Redesigning an antibody against a bacterial nucleotidyltransferase domain

The target is a polymerase beta nucleotidyltransferase domain-containing protein from Conservatibacter flavescens: MMFGLTQRVIDKINTVFMAYPEVEKVIIYGSRAKGTFREGSDIDLAMIGEHLNENLRSRIYWQLDDLDTPYLFDLSLLSSITNEKLIADIKRDGQPFYIKNKENE

The starting antibody Fv, with its heavy (HC) and light (LC) chains each numbered sequentially: VH: EVQLVESGGGLIQPGGSLRLSCAASGLTLSRYAMHWVRQAPGKGLEWVSVLFRAGDTYYADSVKGRFTISRNNSKNTLYLQMNSLRAEDTAIYYCARNLNLALDSWGQGTLVTVSS VL: DIQMTQSPSSVSASVGDRVTITCRASQGIDTSLAWYQQKPGKAPQLLIYAASTLQSGVPPRFSGSGSGTDFTLTITSLQPEDFASYYCQQSYSGPELTFGGGTKVEIK

Here is the predicted structure of the unmutated complex.
Amino acid sequence: MMFGLTQRVIDKINTVFMAYPEVEKVIIYGSRAKGTFREGSDIDLAMIGEHLNENLRSRIYWQLDDLDTPYLFDLSLLSSITNEKLIADIKRDGQPFYIKNKENE
Amino acid sequence: EVQLVESGGGLIQPGGSLRLSCAASGLTLSRYAMHWVRQAPGKGLEWVSVLFRAGDTYYADSVKGRFTISRNNSKNTLYLQMNSLRAEDTAIYYCARNLNLALDSWGQGTLVTVSS
Amino acid sequence: DIQMTQSPSSVSASVGDRVTITCRASQGIDTSLAWYQQKPGKAPQLLIYAASTLQSGVPPRFSGSGSGTDFTLTITSLQPEDFASYYCQQSYSGPELTFGGGTKVEIK
């Protein structure tokens, strides 16, 4: 288990990201990245990619929401976050969740 | 069995307000994204709004600022608050469950007529 | 906005006929397309999602195909209960759903 999630759940989430070549990297942050999570804690994710935009974020969010998991998602574009405290928290505590495979390019 | 039952439709004058309800049985509403879709008499289907599981809401441009989607989890009921109604809002309103990026369960609809 | 254009707007057919309905998206939507049947005075019912996956309980005479921009619903042997209106719907553009204008299948 990573971040308090089974590999099955992680695989479901990453299958969504793999469908979008614009998604270069995803950072998990918040309680699951810090290890302070409870069983029902949300999954907080920030996406990185030069060609990501709000339309793509919203479409990816919908697909995550549609997954057969008990978890709620908070999905953002890292480049769009303006809250300075949140940016600092992600830099301090954030961990890689998904990295686009460069060898498959 | 999954059932969705809309109510609260009726005849209203332009500028008026109505609140539609969608009572669910056989499913827990908060586990699914839920939609409102409308159909004007003799016309096609038009998407109105969605409420996602986490509470995010989105609206068609034609209703944005006038309509509000919400739910009460303890009553297992979805709502559509419709304000500043116009003649073009006349339609049968359906609630529907989102599953597999499609609307797999629909209510029977409730008619809203906006006429002087 | 992604526009969905259905054709034909209506078709007259007899029981036993093969009926083909098309739906074109104004831009690529991969396989993010659903088909619905609506009988007069009734709510729509889901037939097909993900372009080609039959919803549980839908008769196998219904099939869907296509990807990208061009999609087809086919009824291989029309039955009396199949006289209805049919709608496509895209789910590619994020939270918004867009429906096609509908196709009415009528008895000849």

All structures and binding effects here are computed predictions rather than measurements.

What is HC L101M likely to do to binding? Prediction: little or nothing. In CDR-H3, methionine packs against the target's Trp62, Gln63 and Asp66 just as leucine does, and keeps the backbone hydrogen bond to Asp66. Either flexible, greasy side chain seems to serve, and the starting design remains the baseline.

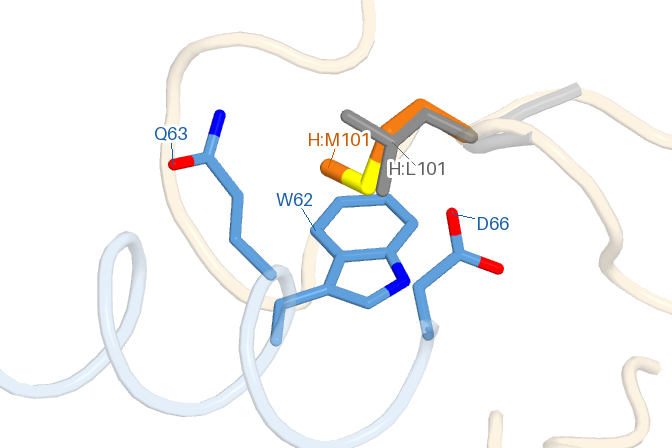
HC L101M beside target Trp62, Gln63 and Asp66, with the old side chain in gray, the new in orange and target residues in blue. Here and below, any dashes link polar atoms that lie close in one sampled model; the text follows the consensus of the predictions, so the two can differ.

Do HC Y58H and LC S91A together raise binding? Prediction: they don't; binding is flat. In CDR-H2, histidine gives up the tyrosine's hydrogen bond to target Arg57. In CDR-L3, alanine still touches target Trp62 and adds a backbone hydrogen bond to Arg59. The changes may offset each other, or neither may matter much. Neither is kept.

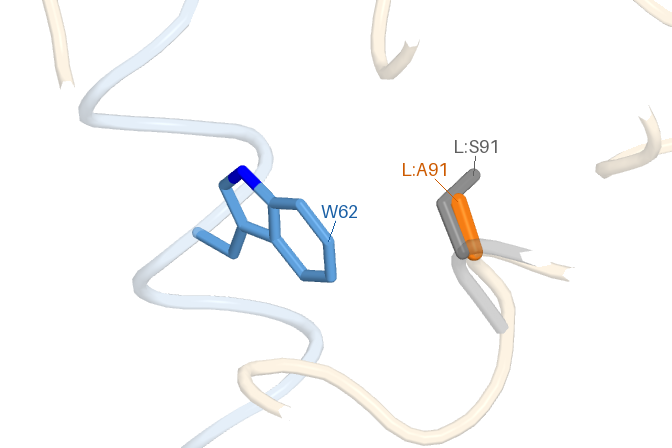
LC S91A beside target Trp62.

Does HC F52L compromise recognition of the target? Prediction: no, recognition improves. The CDR-H2 phenylalanine lies against target Tyr61, Trp62 and Asp65, while leucine touches only the aromatics. Nearby, HC Ala33 and LC Pro95 take up packing on Trp62 as LC Ser91 and Leu97 let go. HC Leu99 reaches target Asp68, and HC Asp56 stops packing on Tyr61. The smaller side chain may let the loops settle more comfortably around Trp62. This becomes the baseline.

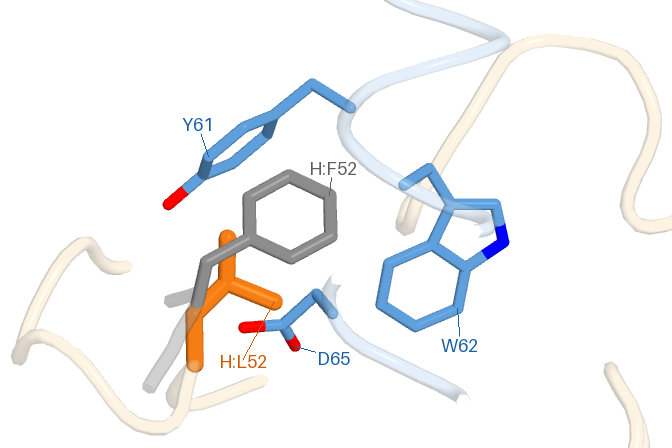
HC F52L beside target Tyr61, Trp62 and Asp65.

Would HC R53I improve, impair or maintain binding? Prediction: it likely impairs it severely. This CDR-H2 arginine forms a salt bridge with target Asp65, hydrogen-bonds to the backbone of Asp65, Thr69 and Tyr71, and rests against Leu72. Isoleucine has neither the charge nor the side-chain donors for that polar work, which probably explains why the variant has no reliable placement on the target. Arginine stays.

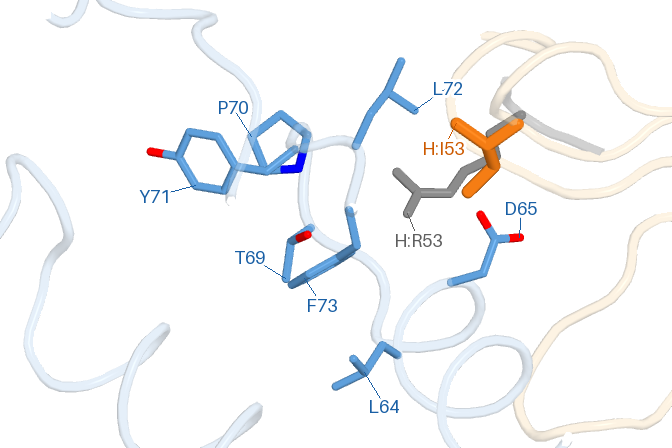
HC R53I laid onto the baseline pose, near target Asp65, Thr69, Tyr71 and Leu72.

What is LC S32Y likely to do to binding? Prediction: essentially nothing. The CDR-L1 serine has no lasting contact with the target, whereas tyrosine is long enough to pack on Gln63 and hydrogen-bond to it. These plausible contacts bring no clear benefit in this step, and the baseline stands.

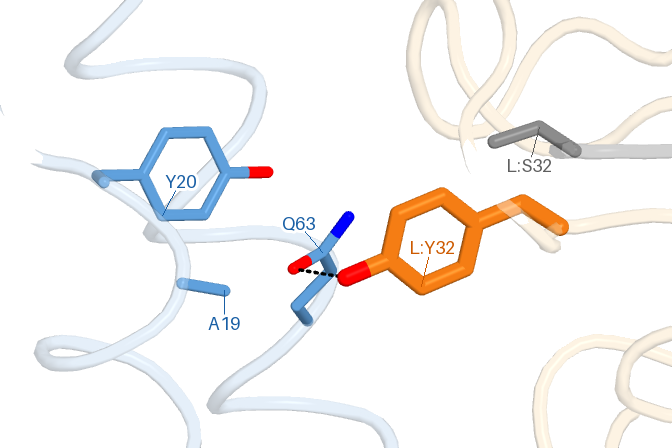
LC S32Y near target Tyr20 and Gln63.

Does HC N98G raise binding? Prediction: it doesn't; binding holds level. The CDR-H3 asparagine packs on target Trp62 and hydrogen-bonds to Asp66, while glycine merely grazes Asp66. The side chain appears dispensable, perhaps because the same loop also holds Asp66 through its backbone. The replacement is not adopted.

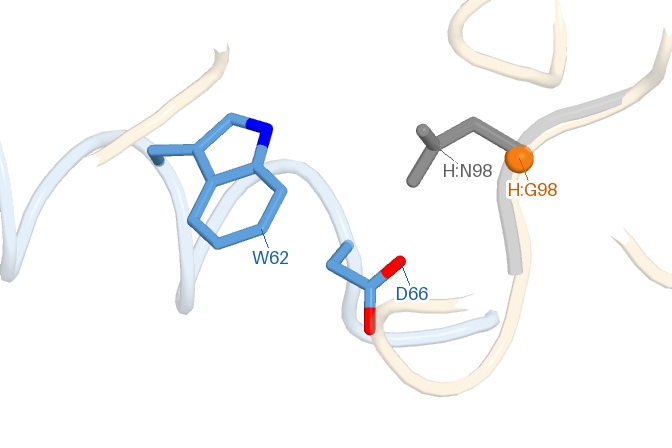
HC N98G beside target Trp62 and Asp66.

Do HC R53H and LC P95V compromise recognition? Prediction: yes, badly. No dependable bound arrangement emerges. Histidine removes the arginine that pairs with target Asp65, and valine replaces a CDR-L3 proline that sits on Trp62. The isoleucine result makes the lost arginine a natural suspect, but this step cannot divide the blame. Both are dropped.

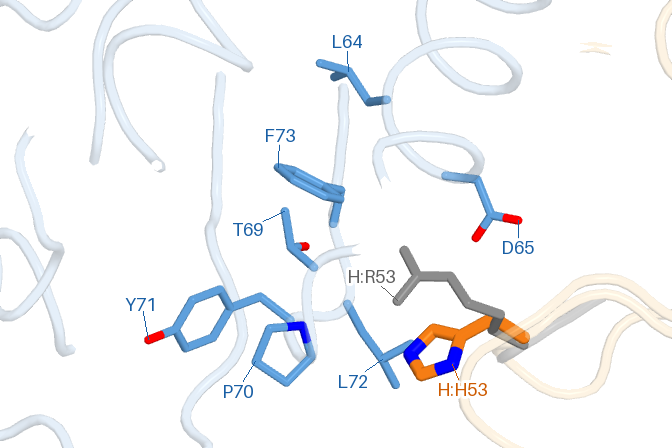
HC R53H laid onto the baseline pose, near target Asp65, Thr69, Tyr71 and Leu72.

Would HC Y32H with LC P95K improve, impair or maintain binding? Prediction: the pair likely improves it. In CDR-H1, histidine only brushes target Asp68, as tyrosine did. At LC 95, proline's packing on target Trp62 gives way to a salt bridge from lysine to Glu54. HC Arg53 also gains a hydrogen bond from its own backbone to Asp65, while HC Leu99 leaves Asp68. The new charge pair is an appealing explanation, but neither replacement is tested alone. Both enter the baseline.

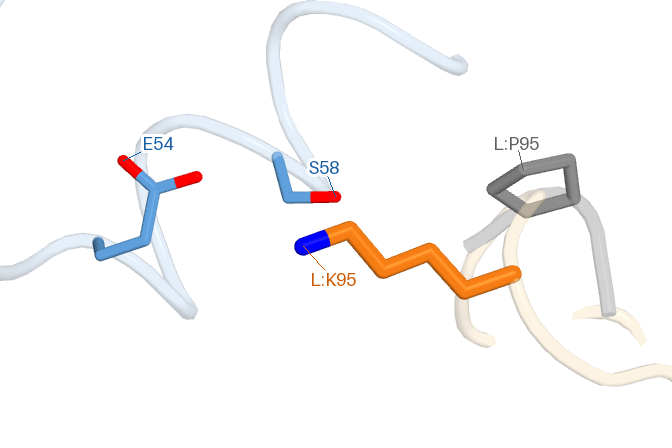
LC P95K near target Glu54 and Ser58, with the old binder laid onto the new pose.

What is LC G94Y likely to do to binding? Prediction: very little. The CDR-L3 glycine hardly reaches target Trp62, while tyrosine spreads across Ser58, Tyr61 and Trp62. However, HC Leu52 loses its packing on Tyr61, and HC Arg53 loses its new backbone bond to Asp65. The ring may simply trade one set of contacts for another, and glycine stays.

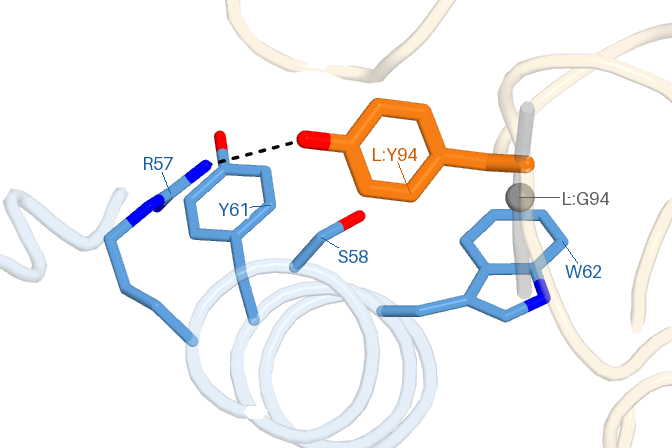
LC G94Y beside target Ser58, Tyr61 and Trp62.

Does LC S32Y raise binding on the current baseline? Prediction: it does, by a large margin. Once again, a serine with no stable contact becomes a tyrosine that packs on and hydrogen-bonds to target Gln63. These are the same contacts as before, so they do not explain the different result. The baseline now carries HC His32 and LC Lys95, which may position the antibody to profit from the tyrosine. It is carried forward.

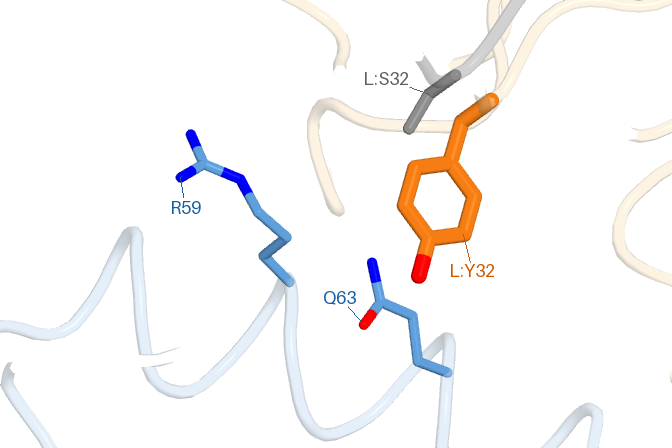
LC S32Y near target Arg59 and Gln63.

Does LC S93K compromise recognition? Prediction: yes, severely. The CDR-L3 serine sits at the fringe of target Asn55 and Arg59, and with lysine the antibody finds no convincing pose. A long, positive side chain near Arg59 could bring repulsion or crowding, though the lack of a trustworthy structure leaves the cause open. Serine is retained.

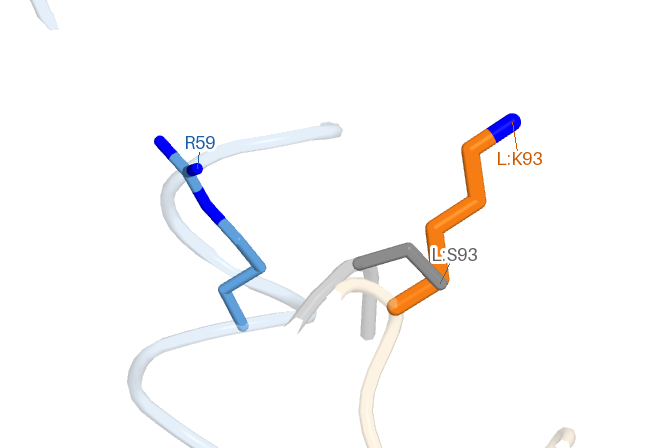
LC S93K near target Arg59.

Would LC E96F improve, impair or maintain binding? Prediction: it likely impairs it greatly. The CDR-L3 glutamate only skims target Trp62, and phenylalanine makes no persistent contact at all. The antibody shifts, pulling HC Val50 off Trp62 and HC Leu52 off Tyr61 and Asp65. New contacts from HC Arg31 to target Asp68 and HC Ala33 to Trp62 do not compensate. The glutamate may help shape the binding site indirectly, and it stays.

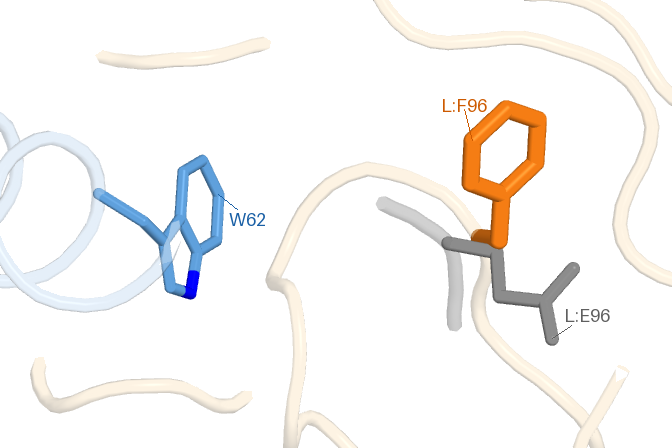
LC E96F near target Trp62.

What is HC R53H alone likely to do to binding? Prediction: likely diminish it. Histidine keeps the bond from its own backbone to target Asp65 and packs on Pro70 and Leu72, but the salt bridge and the side-chain hydrogen bonds disappear. Shorter and mostly neutral, it seems a poor stand-in, even with a new salt bridge from HC Arg31 to target Asp68. The loss is milder than in the paired step, though the baseline also differs. The replacement is set aside.

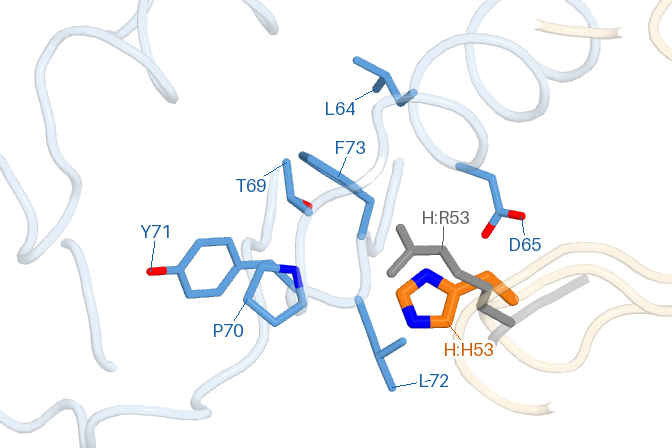
HC R53H beside target Asp65, Pro70 and Leu72.

Does HC R53L raise binding? Prediction: it doesn't; it lowers it sharply. As with isoleucine, no credible complex forms. Leucine might mimic the greasy stem of arginine against target Leu72, but it offers no polar tip for Asp65 or the backbone of Thr69 and Tyr71. The baseline is unchanged.

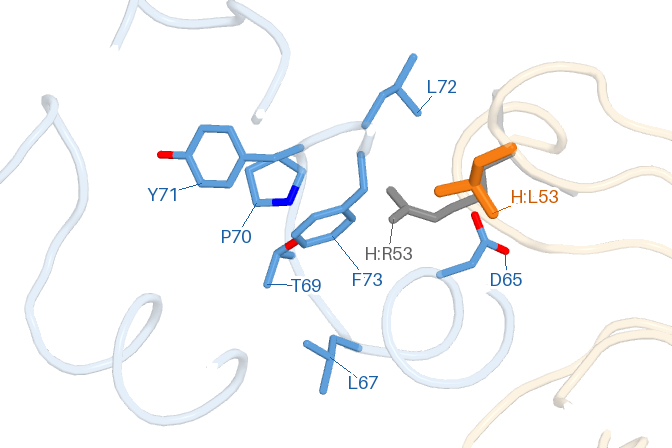
HC R53L laid onto the baseline pose, near target Asp65, Thr69, Tyr71 and Leu72.

Does LC G94Y compromise recognition on the current baseline? Prediction: yes, heavily. By now the glycine backbone hydrogen-bonds to target Ser58 and Trp62. Tyrosine packs on Ser58, Tyr61 and Trp62 and hydrogen-bonds to Ser58, but the antibody moves. HC Val50 leaves Trp62, HC Leu52 leaves Asp65, and HC Arg53 loses its own backbone's bond to Asp65, while HC Arg31 reaches target Asp68 and Thr69. A ring tolerated earlier seems too bulky once this loop lies close to the target, so glycine is kept.

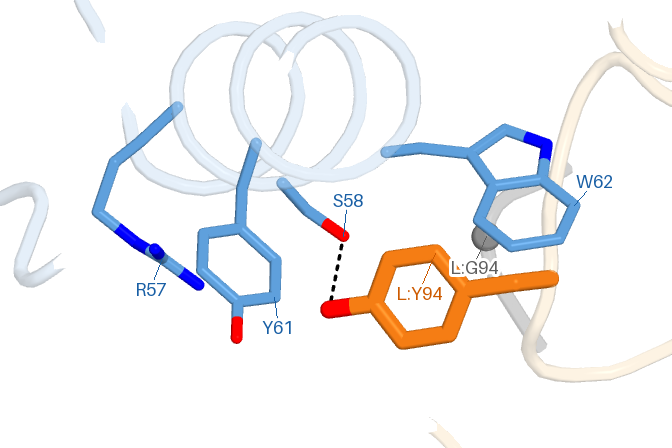
LC G94Y beside target Ser58, Tyr61 and Trp62, with the old binder laid onto the new pose.

The best design carries HC Y32H and F52L with LC S32Y and P95K. It has a confidently modelled interface and is predicted to bind far better than the start: VH: EVQLVESGGGLIQPGGSLRLSCAASGLTLSRHAMHWVRQAPGKGLEWVSVLLRAGDTYYADSVKGRFTISRNNSKNTLYLQMNSLRAEDTAIYYCARNLNLALDSWGQGTLVTVSS VL: DIQMTQSPSSVSASVGDRVTITCRASQGIDTYLAWYQQKPGKAPQLLIYAASTLQSGVPPRFSGSGSGTDFTLTITSLQPEDFASYYCQQSYSGKELTFGGGTKVEIK

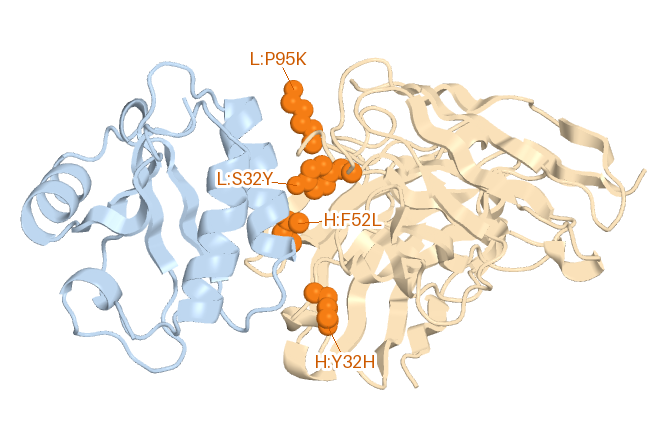
The whole final complex, with the target in pale blue, the binder in pale orange and side chains that differ from the start as orange spheres.

The predictions favor a binder that follows the target's helix from Asn55 to Asp66 and anchors in the loop beyond. The clearest requirement is arginine at HC 53, pairing with target Asp65 and bonding to the backbone of Thr69 and Tyr71. Around target Tyr61 and Trp62, leucine is preferred to phenylalanine at HC 52, supported by HC Val50, Asp56 and Tyr58. CDR-H3 holds target Asp66 largely through its backbone and tolerates methionine at HC 101 or glycine at HC 98.

On the light chain, the predictions favor Tyr32 against target Gln63, at least alongside HC His32 and LC Lys95, whose final contact is a hydrogen bond to target Asn55 rather than the earlier salt bridge. LC Tyr92 holds target Arg59, and LC Gly94 lets the backbone approach Ser58 and Trp62. They disfavor isoleucine, leucine or histidine at HC 53, lysine at LC 93, phenylalanine at LC 96, and tyrosine at LC 94 once that loop fits closely.